# Minibinder design against an SSCRP protein

The target is an SSCRP protein from Sordariomycetes, possibly a single domain of it.

Target sequence: MKFGTLAVTVSSLTAVSGSPIEKREVGGVLICTGANATGDCVYKKYELNKCQQLEPPFLANASTFAPDGDAFACYPRVMDCGGICTSPTGCTFGQVDFGYEHKFNLSAIQWNTLIRSFDCFEKQA

Starting binder: MSEREIEDFIRFLAELGKEGKGMAKKLVKFVKNNEEFMERIEEIAEFLSEEFGVDFSEYDLEDDEELEEFFEKLYEYSKKYKKSR

Structure prediction before any mutation:
Amino acid sequence: MKFGTLAVTVSSLTAVSGSPIEKREVGGVLICTGANATGDCVYKKYELNKCQQLEPPFLANASTFAPDGDAFACYPRVMDCGGICTSPTGCTFGQVDFGYEHKFNLSAIQWNTLIRSFDCFEKQA
Amino acid sequence: MSEREIEDFIRFLAELGKEGKGMAKKLVKFVKNNEEFMERIEEIAEFLSEEFGVDFSEYDLEDDEELEEFFEKLYEYSKKYKKSR
């Protein structure tokens, strides 16, 4: 589709989201099976304040977990959504945000085989 | 995207570009299955075009080789922007 096809662009409205006024997303997360964005990857603007279940090939196999901006942060966890955490230290190694040192290499903290779910939250400015 | 989100995504791309060998080629394949990522890319390209006075519209993004060149230039200017901050 070239520039000059202006009037017919009305039919491409499905590419424009149907929810322009609701802002449930402040950025996306890049998740890859390999370190440094290698292997299989997915990028999505995940809904905040909701548990996100990893699926194969990423389930317990994510070596890259990288938020694309600093407006939000995520907590990767070792249990599936709905799972009960019985660990005294919680079932997460902690917050992953834009500045997280190991976001492109979770094997550096030995979490590249552990993440099964995560949830993300908007950061207070 | 807000200006803050644009700046953050530019820094994100600069980080991805550190693996520069083959990353542009990987993105060509990746964006065919990820429209959300490509939408972000296009917004960044528009911003960088205005910031640096370059013309990213000269690339035919339906051609894989030109799309790869587009990503290589995008990485180059993302790194320049990050250094200027």

None of these binders was made or assayed, so all structures and binding effects are computed predictions.

## Step 1: F9Y/R11M/F12V/F37L

F9Y/R11M/F12V/F37L was far inferior to the starting design by the score. Originally, binder Phe9 lay against target Asp68, Arg11 against Phe98, Phe12 against Leu30, Asp68 and Phe98, and Phe37 against Tyr43. The variant could not be placed reliably, so its contacts are unknown. Shrinking Phe12 and Phe37 may have removed useful nonpolar surface.

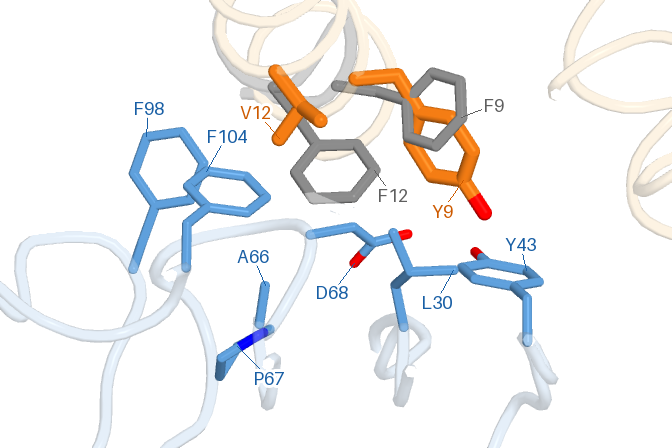
F12V and F9Y overlaid on the earlier pose near target Leu30, Asp68 and Phe98, with old side chains gray, new ones orange and target residues blue. Here and below, any dashes link polar atoms that lie close in one sampled model; the text goes by what most predictions agree on, which may be fewer bonds.

## Step 2: D8L/F9L/F12Y/E15M

The modelled interaction got much weaker with D8L/F9L/F12Y/E15M. The binder adopted a different pose, in which Leu8 met target Cys41 and Leu9 only grazed Ala37. Binder Tyr12 hydrogen-bonded to the backbone of target Pro67, and Met15 rested on Asp68. Gone were the bond from binder Asp8 to the target's Asp70 backbone and the salt bridge from Glu15 to target Lys103, which may have helped orient helix 1.

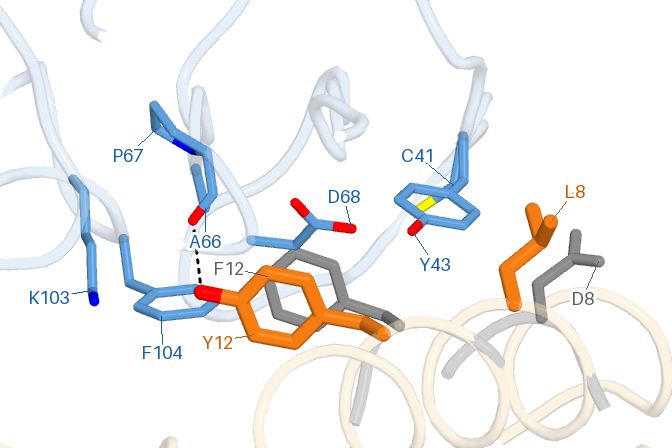
F12Y and D8L near target Cys41, Pro67 and Asp68, with the old binder overlaid on the new pose.

## Step 3: E19L

E19L was predicted to be beneficial and became the best design so far. In helix 1, Glu19 had rested on target Asn36; leucine kept that contact and also reached Phe104. A nonpolar side chain probably suits this aromatic neighbor better than a carboxylate, which is costly to shield from water. Farther along the helix, binder Phe12 gained target Ala66, while Arg4 gained Ala71 and a hydrogen bond to the Asp70 backbone.

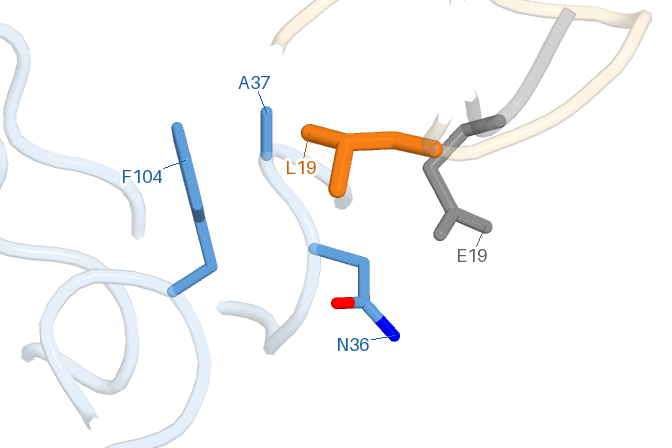
E19L beside target Asn36, Ala37 and Phe104.

## Step 4: E5D/L19E/E36D/R40H

E5D/L19E/E36D/R40H proved far inferior by the score. The pose shifted, and reverting binder position 19 gave up its contact with target Phe104. In helix 3, the shorter Asp36 lost the hold on target Tyr43 and the Lys45 backbone. His40 hydrogen-bonded to target Lys45 but lacked arginine's salt bridge to Asp68. Binder position 5 stayed marginal. Any of these losses could have contributed.

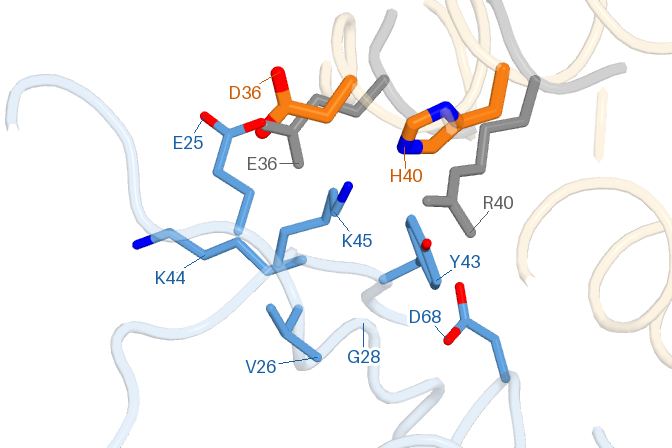
R40H and E36D near target Tyr43, Lys45 and Asp68.

## Step 5: L16R

On its own, L16R was predicted to be strongly deleterious. Leu16 in helix 1 had nestled against target Phe104, whereas arginine only brushed Leu30 and Ala37. Binder Phe12 also lost target Ala66. This hydrophobic patch appears to accommodate a long, charged side chain poorly.

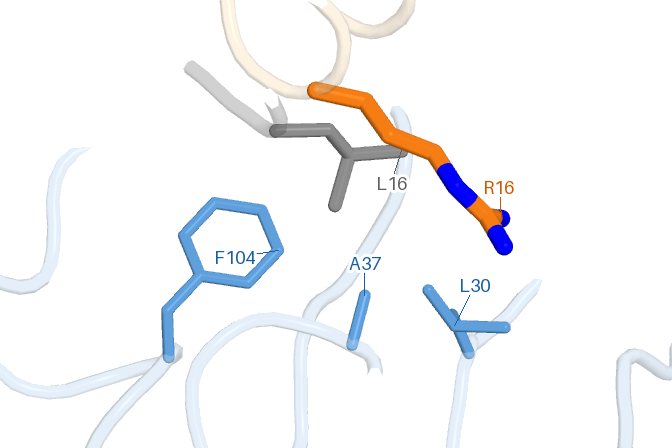
L16R among target Leu30, Ala37 and Phe104.

## Step 6: F9L/R11P/E15D/F30Y

With F9L/R11P/E15D/F30Y, the modelled interaction became far weaker. No dependable pose emerged. Binder Phe30 in helix 2 had covered target Leu30, Cys41, Val42 and Tyr43, while Phe9, Arg11 and Glu15 had engaged Asp68, Phe98 and Lys103, respectively. Proline could have disrupted helix 1, and the Tyr30 hydroxyl may have fitted badly, but neither was tried alone.

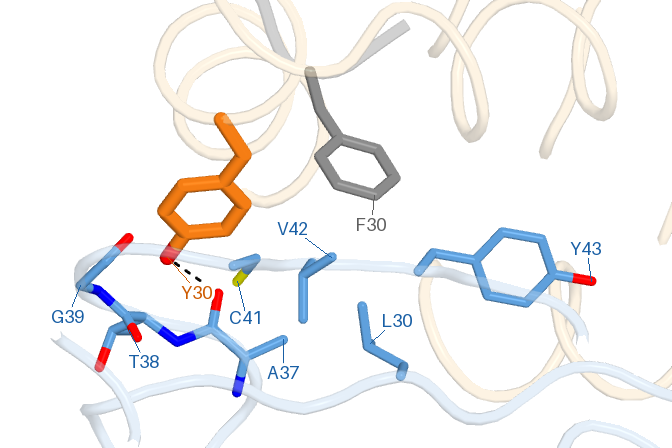
F30Y beside target Leu30, Cys41, Val42 and Tyr43.

## Step 7: E5R/F9V/N34E/F37R

E5R/F9V/N34E/F37R scored as far inferior to the best design so far. In a shifted pose, binder Arg5 bonded to the backbone of target Glu25, and Arg37 formed a hydrogen bond to Tyr43 and a salt bridge to Asp68. However, Val9 hardly reached target Asp68, and Glu34 lost asparagine's bond to the Tyr43 backbone. The new polar contacts apparently could not compensate for these losses.

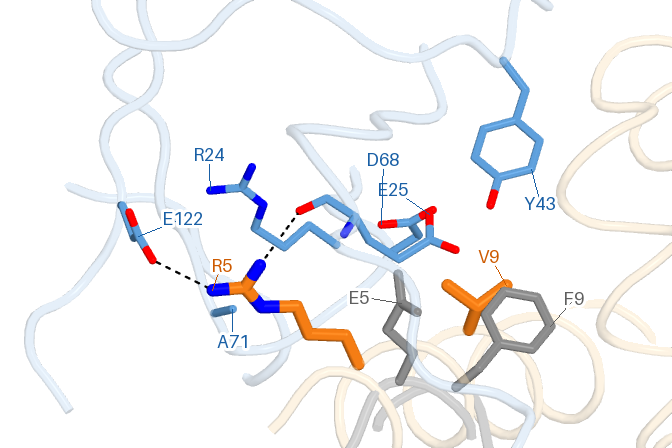
E5R and F9V near target Glu25, Tyr43 and Asp68, with the old binder superimposed on the new pose.

## Step 8: E36V

E36V was predicted to be neutral and was not kept. Binder Glu36 had leaned on target Tyr43 and hydrogen-bonded to the Lys45 backbone. Valine made no such bond but lay against both residues, suggesting that nonpolar contact can substitute here.

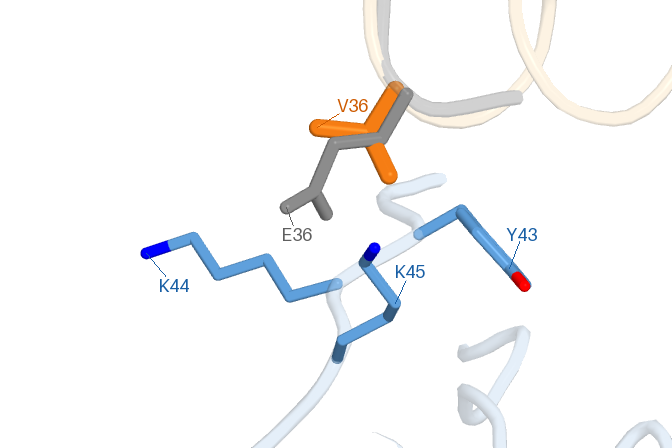
E36V next to target Tyr43, Lys44 and Lys45.

## Step 9: E7K/K26N/N34Y/K82A

The modelled interaction weakened with E7K/K26N/N34Y/K82A. Binder positions 7 and 82 had no lasting target contact before or after. Asn26 retained lysine's bond to the target's Gly39 backbone and added one to Ala37. Tyr34 left target Tyr43 for Cys41 and Val42, bonding to the Cys41 backbone instead. Losing the Tyr43 attachment is a plausible, unisolated cause.

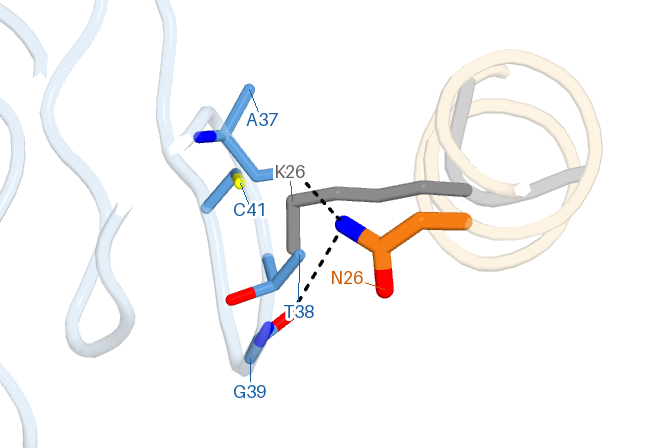
K26N near target Ala37, Thr38 and Gly39, with the old binder overlaid on the new pose.

## Step 10: F12L

F12L was inferior by the score. The binder's phenylalanine had spanned target Leu30, Ala66, Asp68 and Phe98, but leucine reached only Asp68. The salt bridge from binder Arg40 to target Asp68 disappeared too. Hydrophobicity alone seemed insufficient at this position, where a broad ring could cover more surface.

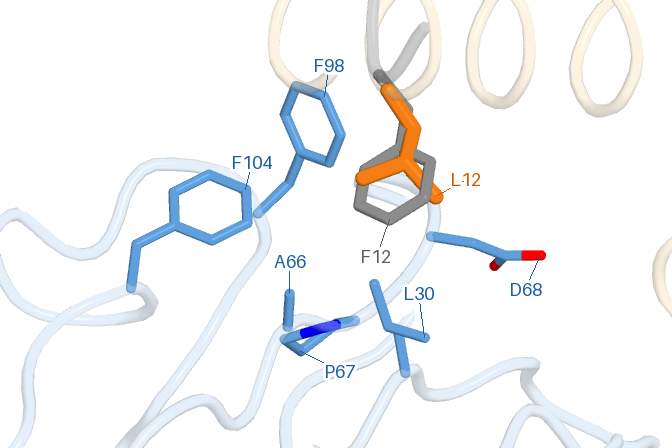
F12L amid target Leu30, Ala66, Asp68 and Phe98.

## Step 11: R4A/K26S/E36K/F37G

The prediction for R4A/K26S/E36K/F37G was strongly deleterious. The pose moved, and binder Ala4, Ser26 and Lys36 made no stable contacts, giving up backbone bonds to target Asp70, Gly39 and Lys45. Gly37 scarcely met target Tyr43, on which phenylalanine had rested. Glycine may also have loosened helix 3, and the target's Lys45 may have repelled the new lysine.

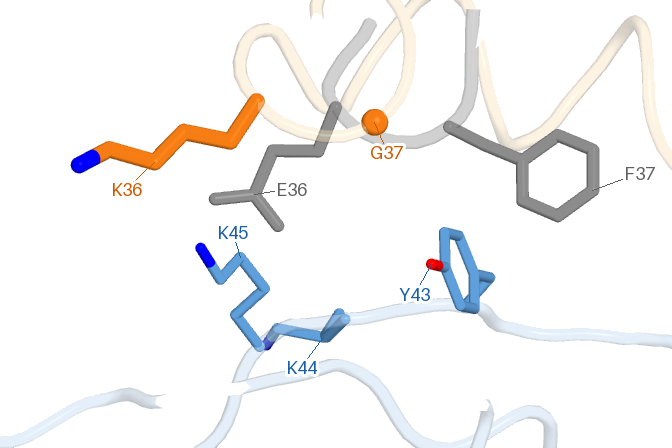
E36K and F37G near target Tyr43, Lys44 and Lys45.

## Step 12: L13I/I41L/E43D/R85Q

The modelled interaction got stronger with L13I/I41L/E43D/R85Q, and these mutations joined E19L in the best design so far. None of these binder positions touched the target consistently, before or after, although Phe12 gained target Pro67. The contacts do not explain the result well. Subtle repacking between helices 1 and 3 is possible, but no single mutation can be credited.

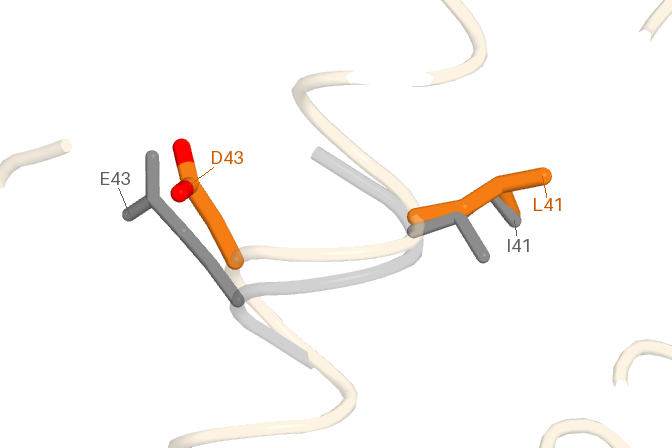
E43D and I41L, with no target residue near enough to be drawn.

## Step 13: N34E

N34E alone was predicted to be deleterious. Asn34, in the loop before helix 3, had lain against target Tyr43 and hydrogen-bonded to its backbone. Glutamate merely skimmed Cys41, Val42 and Tyr43, and binder Glu36 lost its hold on target Tyr43 and Lys45. Asparagine's short, neutral amide probably fits this strand better, which may partly explain steps 7 and 9.

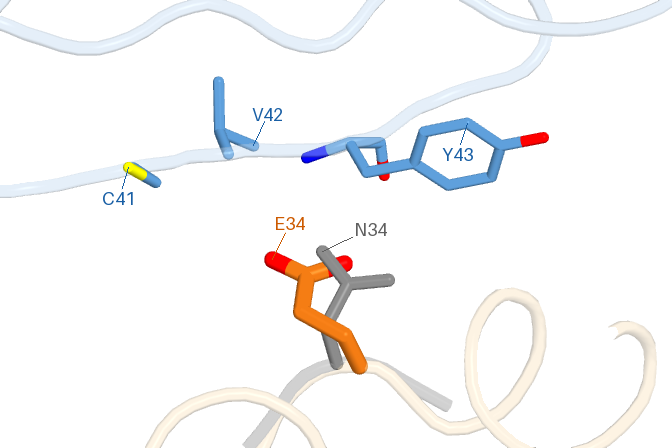
N34E alongside target Cys41, Val42 and Tyr43.

## Step 14: L16R/L27V/N34L/F37W

By the score, L16R/L27V/N34L/F37W was greatly inferior. Its placement was too uncertain to assign contacts. Binder Leu16 had contacted target Phe104, Asn34 and Phe37 had contacted Tyr43, and Leu27 had no steady partner. Because L16R had already been strongly deleterious in the step 5 prediction, this result says little about the other mutations.

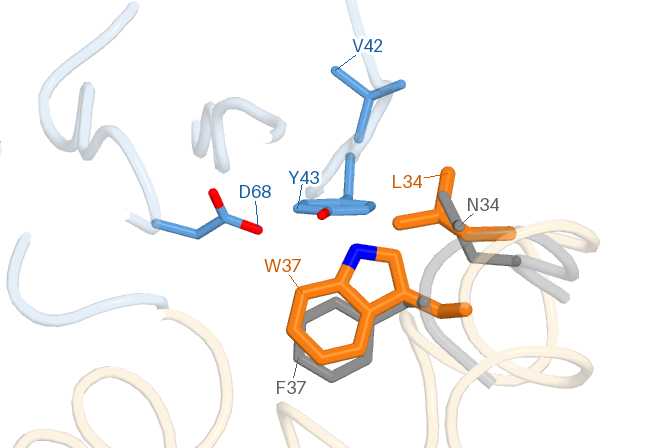
N34L and F37W overlaid on the earlier pose near target Val42, Tyr43 and Asp68.

## Step 15: F52Y

F52Y left the modelled interaction essentially unchanged and was not carried forward. Neither residue at this helix 3 position made sustained contact with the target, so the added hydroxyl presumably had little to influence.

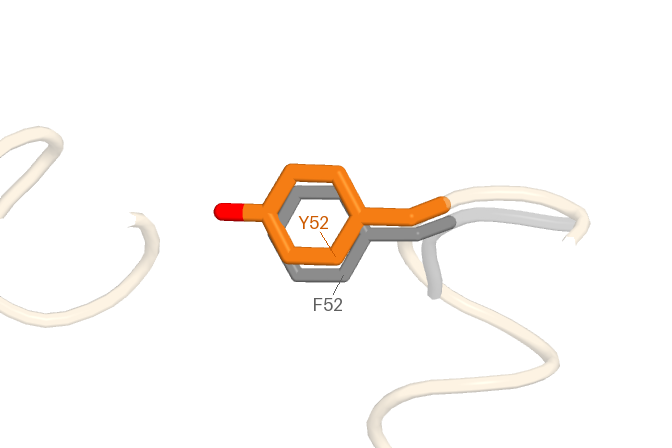
F52Y, with no target residue close enough to be shown.

## Step 16: F9L/E15D/L16I/R40K

Although chemically conservative, F9L/E15D/L16I/R40K was predicted to be highly deleterious. In a shifted pose, binder Asp15 kept the salt bridge to target Lys103 and Ile16 stayed on Phe104, but Leu9 only grazed Tyr43 and Asp68. Lys40 lost arginine's hydrogen bond to target Tyr43 and salt bridge to Asp68, and sat near the like-charged Lys45. Arginine's reach and forked tip may matter beyond its charge, though this was not isolated.

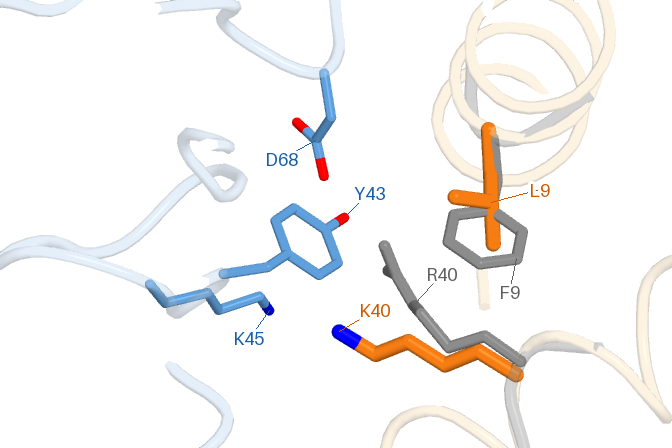
R40K and F9L near target Tyr43, Lys45 and Asp68, with the old binder superimposed on the new pose.

## The final design

The best design overall came from step 12 and carried L13I/E19L/I41L/E43D/R85Q. It was far superior to the start by the score, with a confidently predicted interface.

Final binder: MSEREIEDFIRFIAELGKLGKGMAKKLVKFVKNNEEFMERLEDIAEFLSEEFGVDFSEYDLEDDEELEEFFEKLYEYSKKYKKSQ

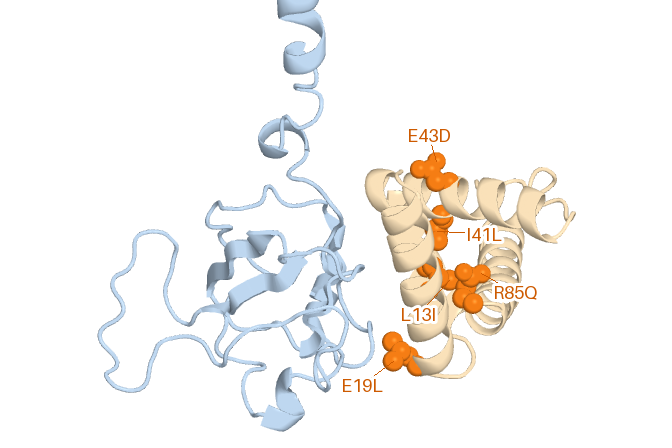
The final complex, with the target pale blue, the binder pale orange and the side chains that differ from the start as orange spheres.

## What the target wants from a binder

The predictions favor a hydrophobic face on binder helix 1: a broad aromatic ring at position 12 over target Leu30, Ala66, Pro67 and Phe98, and leucines at 16 and 19 against Phe104. They also favor binder Asn34 at the backbone of target Tyr43. Single mutations support each of these choices, while position 36 tolerated either glutamate or valine.

Other preferences rest only on contacts and combined mutations. Binder Phe9 covered target Asp68, and Phe30 and Phe37 covered the strand bearing Tyr43. Polar anchors came from binder Arg4 and Asp8 at the target's Asp70 backbone, Glu15 at Lys103, and Arg40 at Tyr43 and Asp68.

The predictions argue against charged side chains at binder positions 16 and 19, a smaller one at 12, and glutamate at 34. Every variant that changed several contact residues at once fared worse, so the models favor preserving this interface and altering it one position at a time.